# Reshaping a nanobody interface against a DUF86 protein

The starting design was a nanobody set against a largely helical surface of a bacterial DUF86 domain-containing protein. All structures and binding outcomes described here were computed, not measured.

Target sequence: MQPEERDPAYLWDMLIVARSVVEFTHDITRDAFLSDNRDAEIIRLAVERKLEILGEAARRVSPHFRETHPEIPRAQIIGLRNLISHEYDRVDHERIYAIAREEAPQLIALLEPLIPPLPPTEDD

Starting nanobody: EVQLVESGGRLVRTGGSLRLSCAASGDLSSVSAMGWFRQAPGKEREVVAEISSHLGITWHADFVKGRFTISRDNAKNTVYLQMNSLKPEDTAVYYCAAGRWGRDRSRYSHWGQGTQVTVSS

A model of the two together, with the target as the first chain:
């Protein structure tokens, strides 16, 4: 199997995770996301974990994909982990919120045309 | 306060190339996109290209696609517009802008003073 034959699965993983990030932040304001309370902390941790998964999937796409789709910001997506600290360092939650609300929808729009359609699901 | 300073505009011949620079300074925490706009005499200011602040996602208007490329130097808070295959109709004042993504001047709240690009035959 050629490396680029696995790219649709990695692109699908990226798309699903990006959609989750948008969904998790859909109903929370910037100030609420940044606030020091339990509900905000849960959302922030969920978004941070999704962004790590996004970066890992982006890392796994083939060199062929990278060469043919330079419009996908692979290096910056992989580098998202640099915005995230799990210890005592401040996480840049303002940048994470901006990525979730302003940039993830644009990434979704870039990814959707690159992914083959899935078979229809039964909805009744 | 956000400040934007454009540079690089000059006179070039048709078919030539030019690179515009926009240095951004101040509090950029609320800025999620930067872009290049242009305004020819007697015309409305129009969006040329946009780049998102964190992921570096780009968009280019159809009239410049394949000829112009927006890019960013993260280390210097500088946005560039590489302009190749220039045509006389590209003659305009080029403005750097910062704000929010949307291909619309109304989404951009901070503007530079502009830099003149003139393309001669």
């Amino acid at each position: 199997m050629q490396p680029e034959e696995r790219d649709p699965a990695y692109l699908w993983d990226m798309l699903i995770v990006a959609r989750s990030v948008v969904e998790f932040t859909h109903d929370i304001t910037r100030d609420a996301f940044l606030s020091d309370n339990r509900d905000a902390e849960i959302i922030r941790l969920a978004v941070e974990r999704k962004l790590e998964i996004l970066g890992e999937a982006a890392r796994r796409v083939s060199p062929h994909f990278r060469e043919t789709h330079p419009e996908i910001p692979r290096a910056q997506i992989i580098g998202l982990r640099n915005l995230i600290s799990h210890e005592y360092d401040r996480v840049d939650h303002e940048r994470i919120y901006a990525i979730a609300r302003e940039e993830a929808p644009q990434l979704i729009a870039l990814l959707e045309p690159l992914i083959p359609p899935l078979p229809p699901t039964e909805d009744d | 306060e956000v400040q934007l300073v454009e540079s690089g505009g000059r006179l070039v011949r048709t078919g030539g190339s030019l690179r515009l620079s926009c240095a951004a300074s101040g509090d950029l925490s609320s800025v999620s996109a930067m872009g290049w706009f242009r305004q020819a005499p007697g015309k409305e200011r129009e969006v040329v290209a946009e780049i998102s602040s964190h992921l570096g996602i780009t968009w280019h208007a159809d009239f410049v696609k394949g000829r112009f490329t927006i890019s960013r130097d993260n280390a210097k808070n500088t946005v560039y517009l590489q302009m190749n295959s220039l045509k006389p109709e590209d003659t305009a004042v080029y403005y750097c802008a910062a704000g929010r993504w949307g291909r619309d001047r109304s989404r951009y709240s901070h503007w530079g003073q502009g830099t003149q690009v003139t393309v001669s035959s």

Numbering is sequential along each chain and follows no antibody scheme. In the binder's CDR2 loop, Ser52 and the backbones of His54 and Leu55 hydrogen-bonded to target Glu103, while Leu55 and Ile57 lay against mostly nonpolar side chains. In CDR1, Ser32 touched target Glu102. From CDR3, Arg100 formed a salt bridge with that glutamate, and Trp101 met target Gln106.

## Round 1: S52R

Binder Ser52, hydrogen-bonded to target Glu103, became arginine. Predicted binding was much weaker than for the starting design, and no reliable pose emerged. Despite its complementary charge, arginine was probably too long for this position.

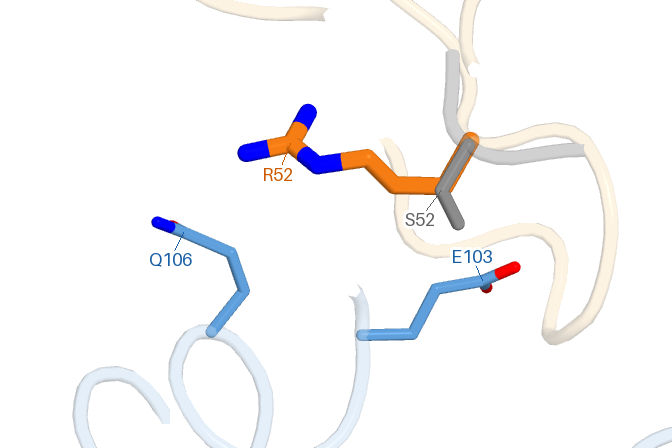
S52R near target Glu103 and Gln106, with the old side chain gray, the new one orange and target residues blue. Here and below, any dashes link polar atoms that lie close in one sampled model; the text goes by what most predictions agree on, which may be fewer bonds.

## Round 2: S32D+H54G+I57L

Binder Ser32 had touched target Glu102; His54, target Arg95, Ile99 and Glu103; and Ile57, target Pro73, Gln106, Leu107 and Leu110. The variant came out far behind in the prediction, with no dependable placement. Charge repulsion or lost packing might have contributed, but the substitutions could not be separated.

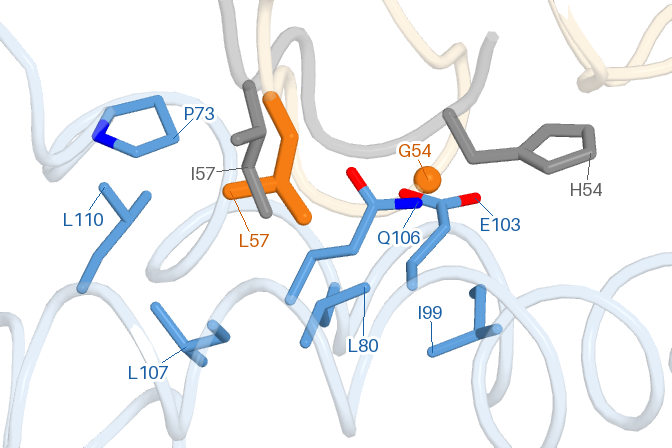
I57L and H54G with target Pro73, Ile99, Glu103 and Leu107.

## Round 3: W101D

Binder Trp101 had both rested against and hydrogen-bonded to target Gln106. With aspartate there, predicted binding was reduced. Asp101 kept a hydrogen bond but lost the packing, suggesting that the broad indole ring contributed useful surface.

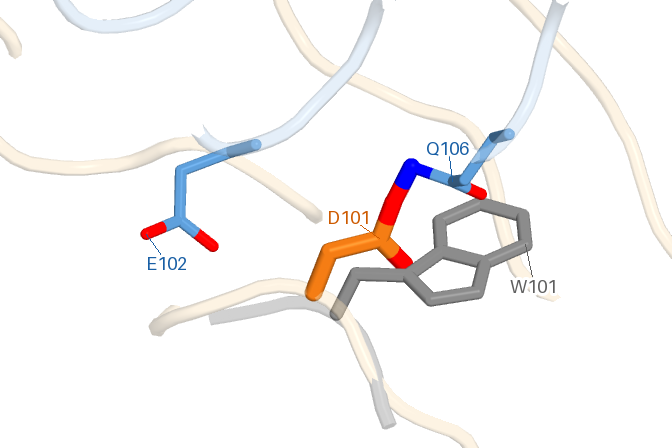
W101D beside target Glu102 and Gln106.

## Round 4: S52T+L55F+I57V

Binder Ser52 had bonded to target Glu103, Leu55 had covered target Ile77 and Leu80, and Ile57 had occupied the patch around target Leu107. Predicted binding was essentially unchanged, so the starting design remained the running best.

Thr52 preserved the hydrogen bond and Phe55 additionally reached target Ile99 and Leu107, whereas Val57 retained only target Gln106. Neighboring contacts also shifted, and gains may have offset losses.

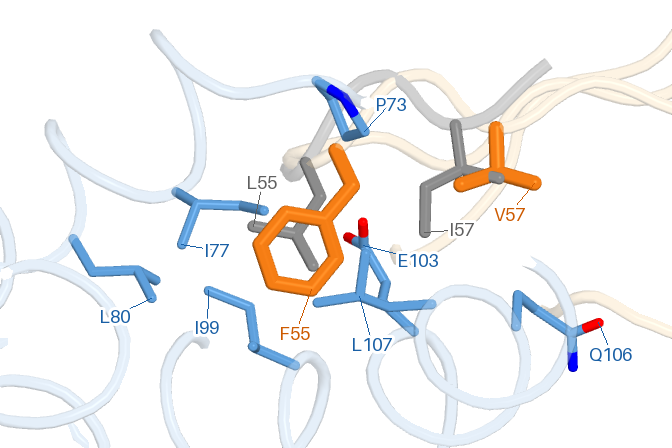
L55F and I57V among target Ile77, Leu80, Gln106 and Leu107.

## Round 5: S52T+I57V+W101D

These substitutions replaced binder Ser52, a partner of target Glu103, and Ile57 and Trp101, which both touched target Gln106. By the model, the variant was far less likely to bind, and its pose was uncertain. Trimming two packing residues, without Phe55 to compensate, possibly removed too much surface.

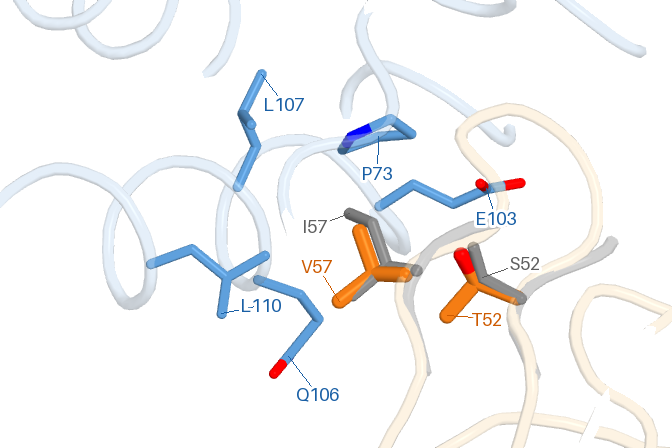
I57V and S52T laid onto the earlier pose, near target Glu103, Gln106 and Leu107.

## Round 6: H54S+I57V+W101D

Binder His54 had leaned on target Arg95, Ile99 and Glu103, while Ile57 and Trp101 shared target Gln106. Predicted binding fell sharply, and no trustworthy complex formed. All three replacements were smaller, so cumulative loss of packing was a plausible cause.

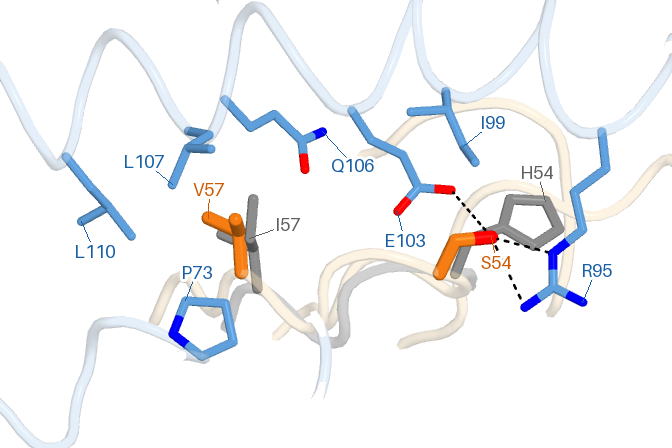
H54S and I57V with target Arg95, Ile99, Gln106 and Leu107.

## Round 7: H54T

Binder His54, lying against target Arg95, Ile99 and Glu103, became threonine. The variant came out ahead in the prediction and became the running best.

Thr54 no longer touched target Arg95, but it kept the Ile99 contact and the backbone bond to Glu103, and added a side-chain hydrogen bond to that glutamate. Threonine probably suited this boundary by offering a hydroxyl to the carboxylate and a methyl group to the nonpolar surface.

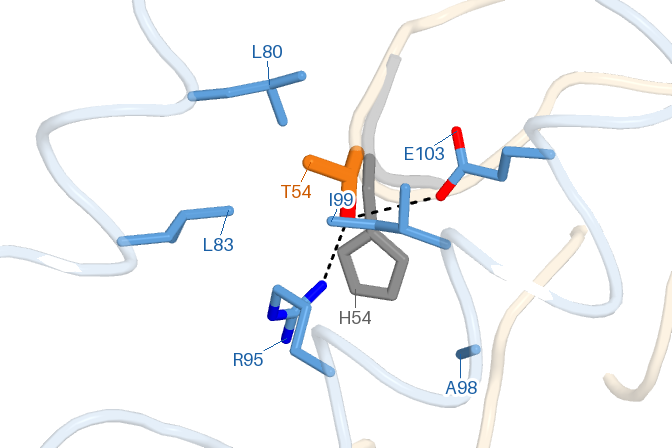
H54T beside target Arg95, Ile99 and Glu103.

## Round 8: S52R

With Thr54 carried forward, arginine again replaced binder Ser52, still bonded to target Glu103. Predicted binding was greatly reduced, leaving no credible pose. The repeat supported the inference that this site had little room.

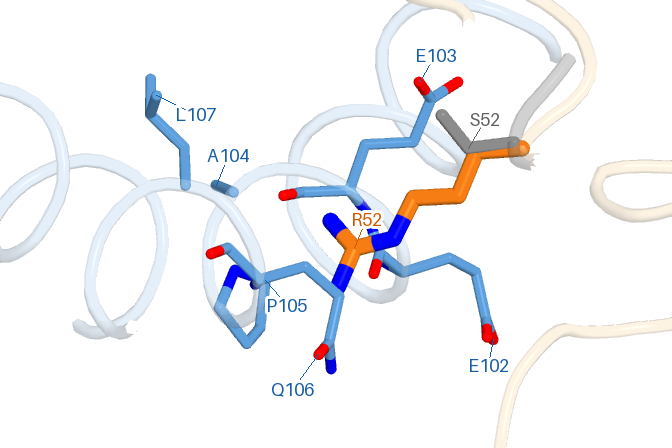
S52R laid onto the earlier pose, near target Glu102, Glu103 and Gln106.

## Round 9: S30G+S32R+T54L

Binder Ser30 had grazed target Glu94, Ser32 had touched target Glu102, and Thr54 had bonded to target Glu103. The model judged this variant less likely to bind than the running best.

Arg32 gained a salt bridge to target Glu94, but Gly30 made no lasting contact, Leu54 lacked the hydroxyl bond, and binder Arg107 lost a salt bridge to target Glu102. The losses apparently outweighed the new charge pair.

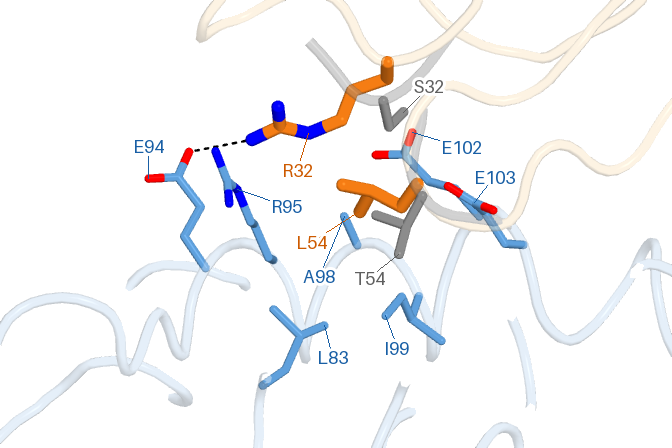
T54L and S32R with target Glu94, Ile99, Glu102 and Glu103.

## Round 10: S30N+T54H+L55S

Binder Ser30 had brushed target Glu94, Thr54 had engaged target Ile99 and Glu103, and Leu55 had nestled against target Gln76, Ile77 and Leu80. The combination came out far behind in the prediction and could not be placed reliably. Restoring histidine reversed the round 7 substitution, and the small, polar Ser55 probably sacrificed hydrophobic contact too.

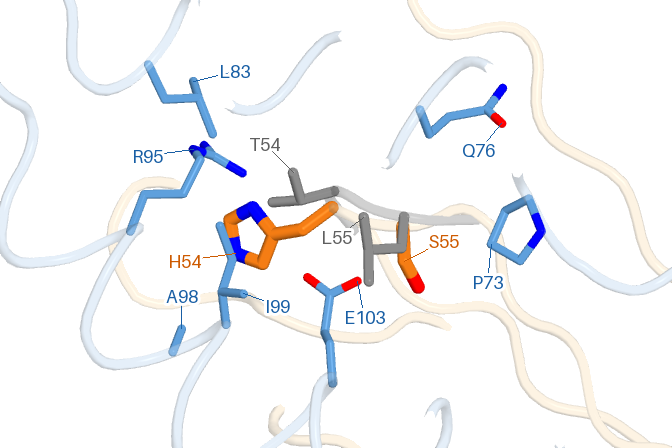
L55S and T54H laid onto the earlier pose, near target Gln76, Ile99 and Glu103.

## Round 11: S32D

Aspartate replaced binder Ser32, which sat against target Glu102. Predicted binding was much weaker. Asp32 still touched the glutamate, bringing two negative charges together. Repulsion was the likely cause and may also have contributed in round 2.

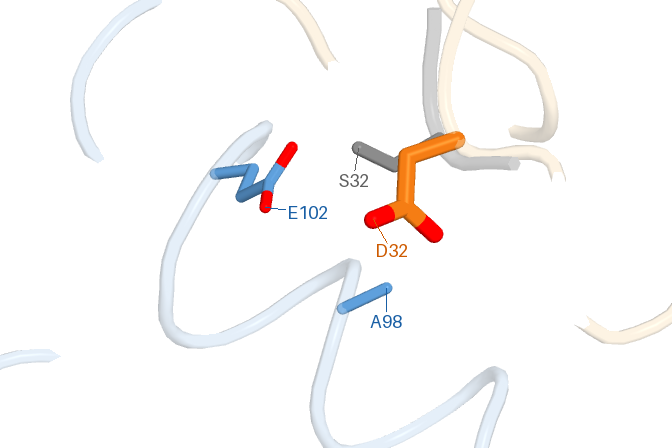
S32D beside target Ala98 and Glu102.

## Round 12: S32F+S53D+R107L

Binder Ser32 had touched target Glu102, Ser53 had skimmed target Glu103, and Arg107 had formed a salt bridge with target Glu102. Predicted binding was greatly improved, and all three substitutions joined H54T in the running best.

Phe32 lay across target Glu94, Arg95 and Ala98, Asp53 formed a salt bridge with Arg95, and binder Leu107 had no persistent contact. The backbones of binder Ser29 and Val31 also bonded to target Arg95, while binder Arg100 gained a salt bridge to target Glu94. Aromatic packing and charge pairing plausibly worked together, although no substitution was tested alone.

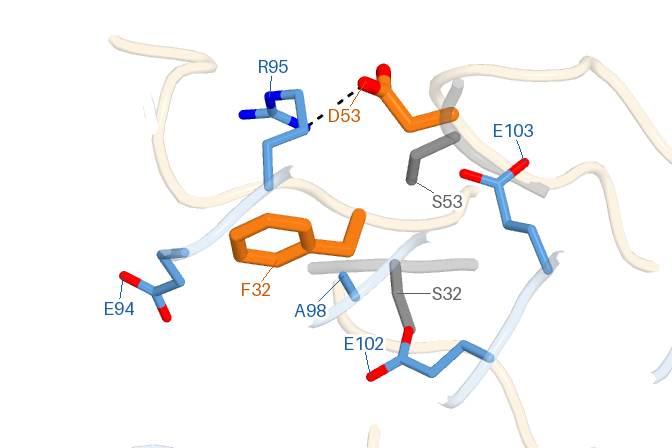
S32F and S53D with target Glu94, Arg95 and Ala98.

## Round 13: L28D

Binder Leu28, in only glancing contact with target Arg95, became aspartate. By the model, the variant was much less likely to bind.

Asp28 found no stable partner. Although binder Thr54 gained a hydrogen bond to target Arg95, the backbone bonds from Ser29 and Val31 disappeared, as did the bridge from Arg100 to target Glu94. Leu28 may therefore have supported the shape of CDR1.

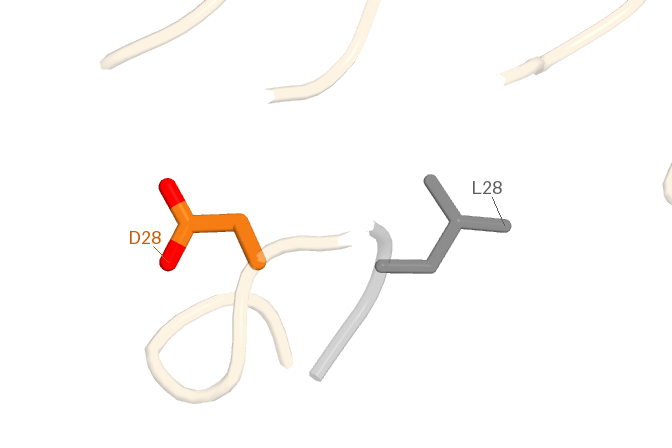
L28D, with the old binder laid onto the new pose.

## Round 14: F32E+S52R+I57T

Binder Phe32 had covered target Glu94, Arg95 and Ala98; Ser52 had bonded to target Glu103; and Ile57 had met target Gln106, Leu107 and Leu110. Predicted binding dropped steeply, with no convincing pose. S52R might have sufficed, given rounds 1 and 8, though the other substitutions also removed nonpolar surface.

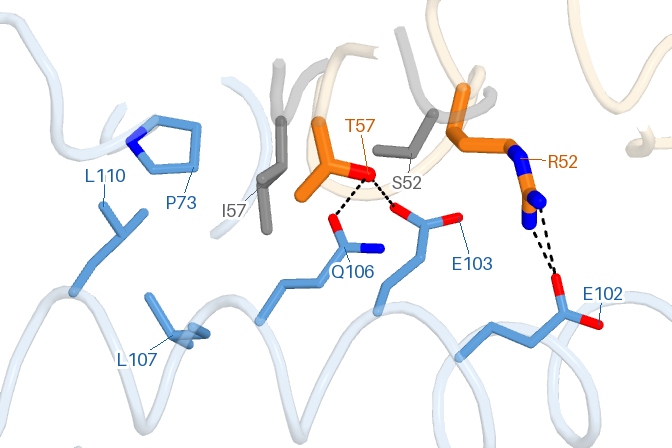
I57T and S52R with target Glu103, Gln106, Leu107 and Leu110.

## Round 15: I57N

Asparagine replaced binder Ile57, which rested on target Gln106, Leu107 and Leu110. The variant came out far behind the running best in the prediction. The nanobody adopted a different pose, with Asn57 only brushing target Arg49 and Ile53. A polar amide presumably matched the leucine patch poorly.

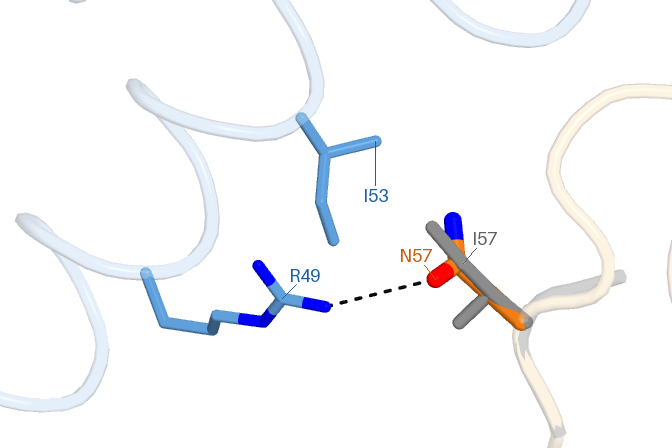
I57N near target Arg49 and Ile53, with the old binder laid onto the new pose.

## The resulting design and its lessons

The overall best design came from round 12 and carried S32F+S53D+H54T+R107L. Its predicted binding was much stronger than the starting design's, and its interface was modelled with confidence.

Final nanobody: EVQLVESGGRLVRTGGSLRLSCAASGDLSSVFAMGWFRQAPGKEREVVAEISDTLGITWHADFVKGRFTISRDNAKNTVYLQMNSLKPEDTAVYYCAAGRWGRDRSLYSHWGQGTQVTVSS

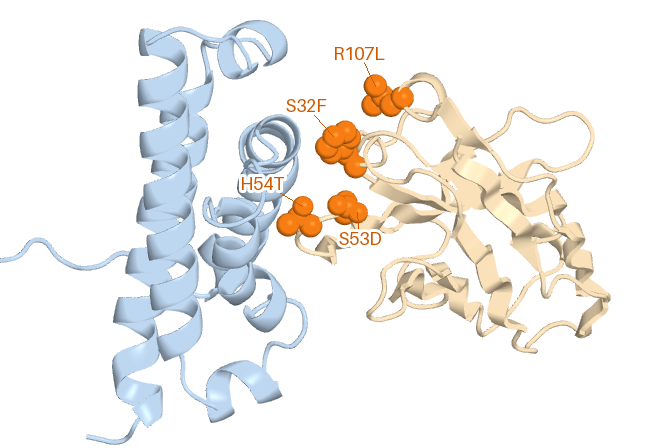
The final complex, with the target pale blue, the binder pale orange and the side chains that differ from the start as orange spheres.

The predictions favored small hydroxyl-bearing side chains at binder positions 52 and 54, which joined the CDR2 backbone in bonding to target Glu103. Beside them, they favored hydrophobic residues: Leu55 against target Ile77 and Leu80, and Ile57 against target Leu107 and Leu110. An aromatic residue at 32 and an acid at 53, introduced together with R107L, engaged target Arg95. In CDR3, Arg100 paired with target Glu94 and Glu102, and Trp101 supplied a broad ring against target Gln106.

The predictions disfavored arginine at binder position 52, aspartate at 32 or 101, and asparagine at 57. They also favored keeping Leu28, which scarcely met the target but may have positioned the residues that did.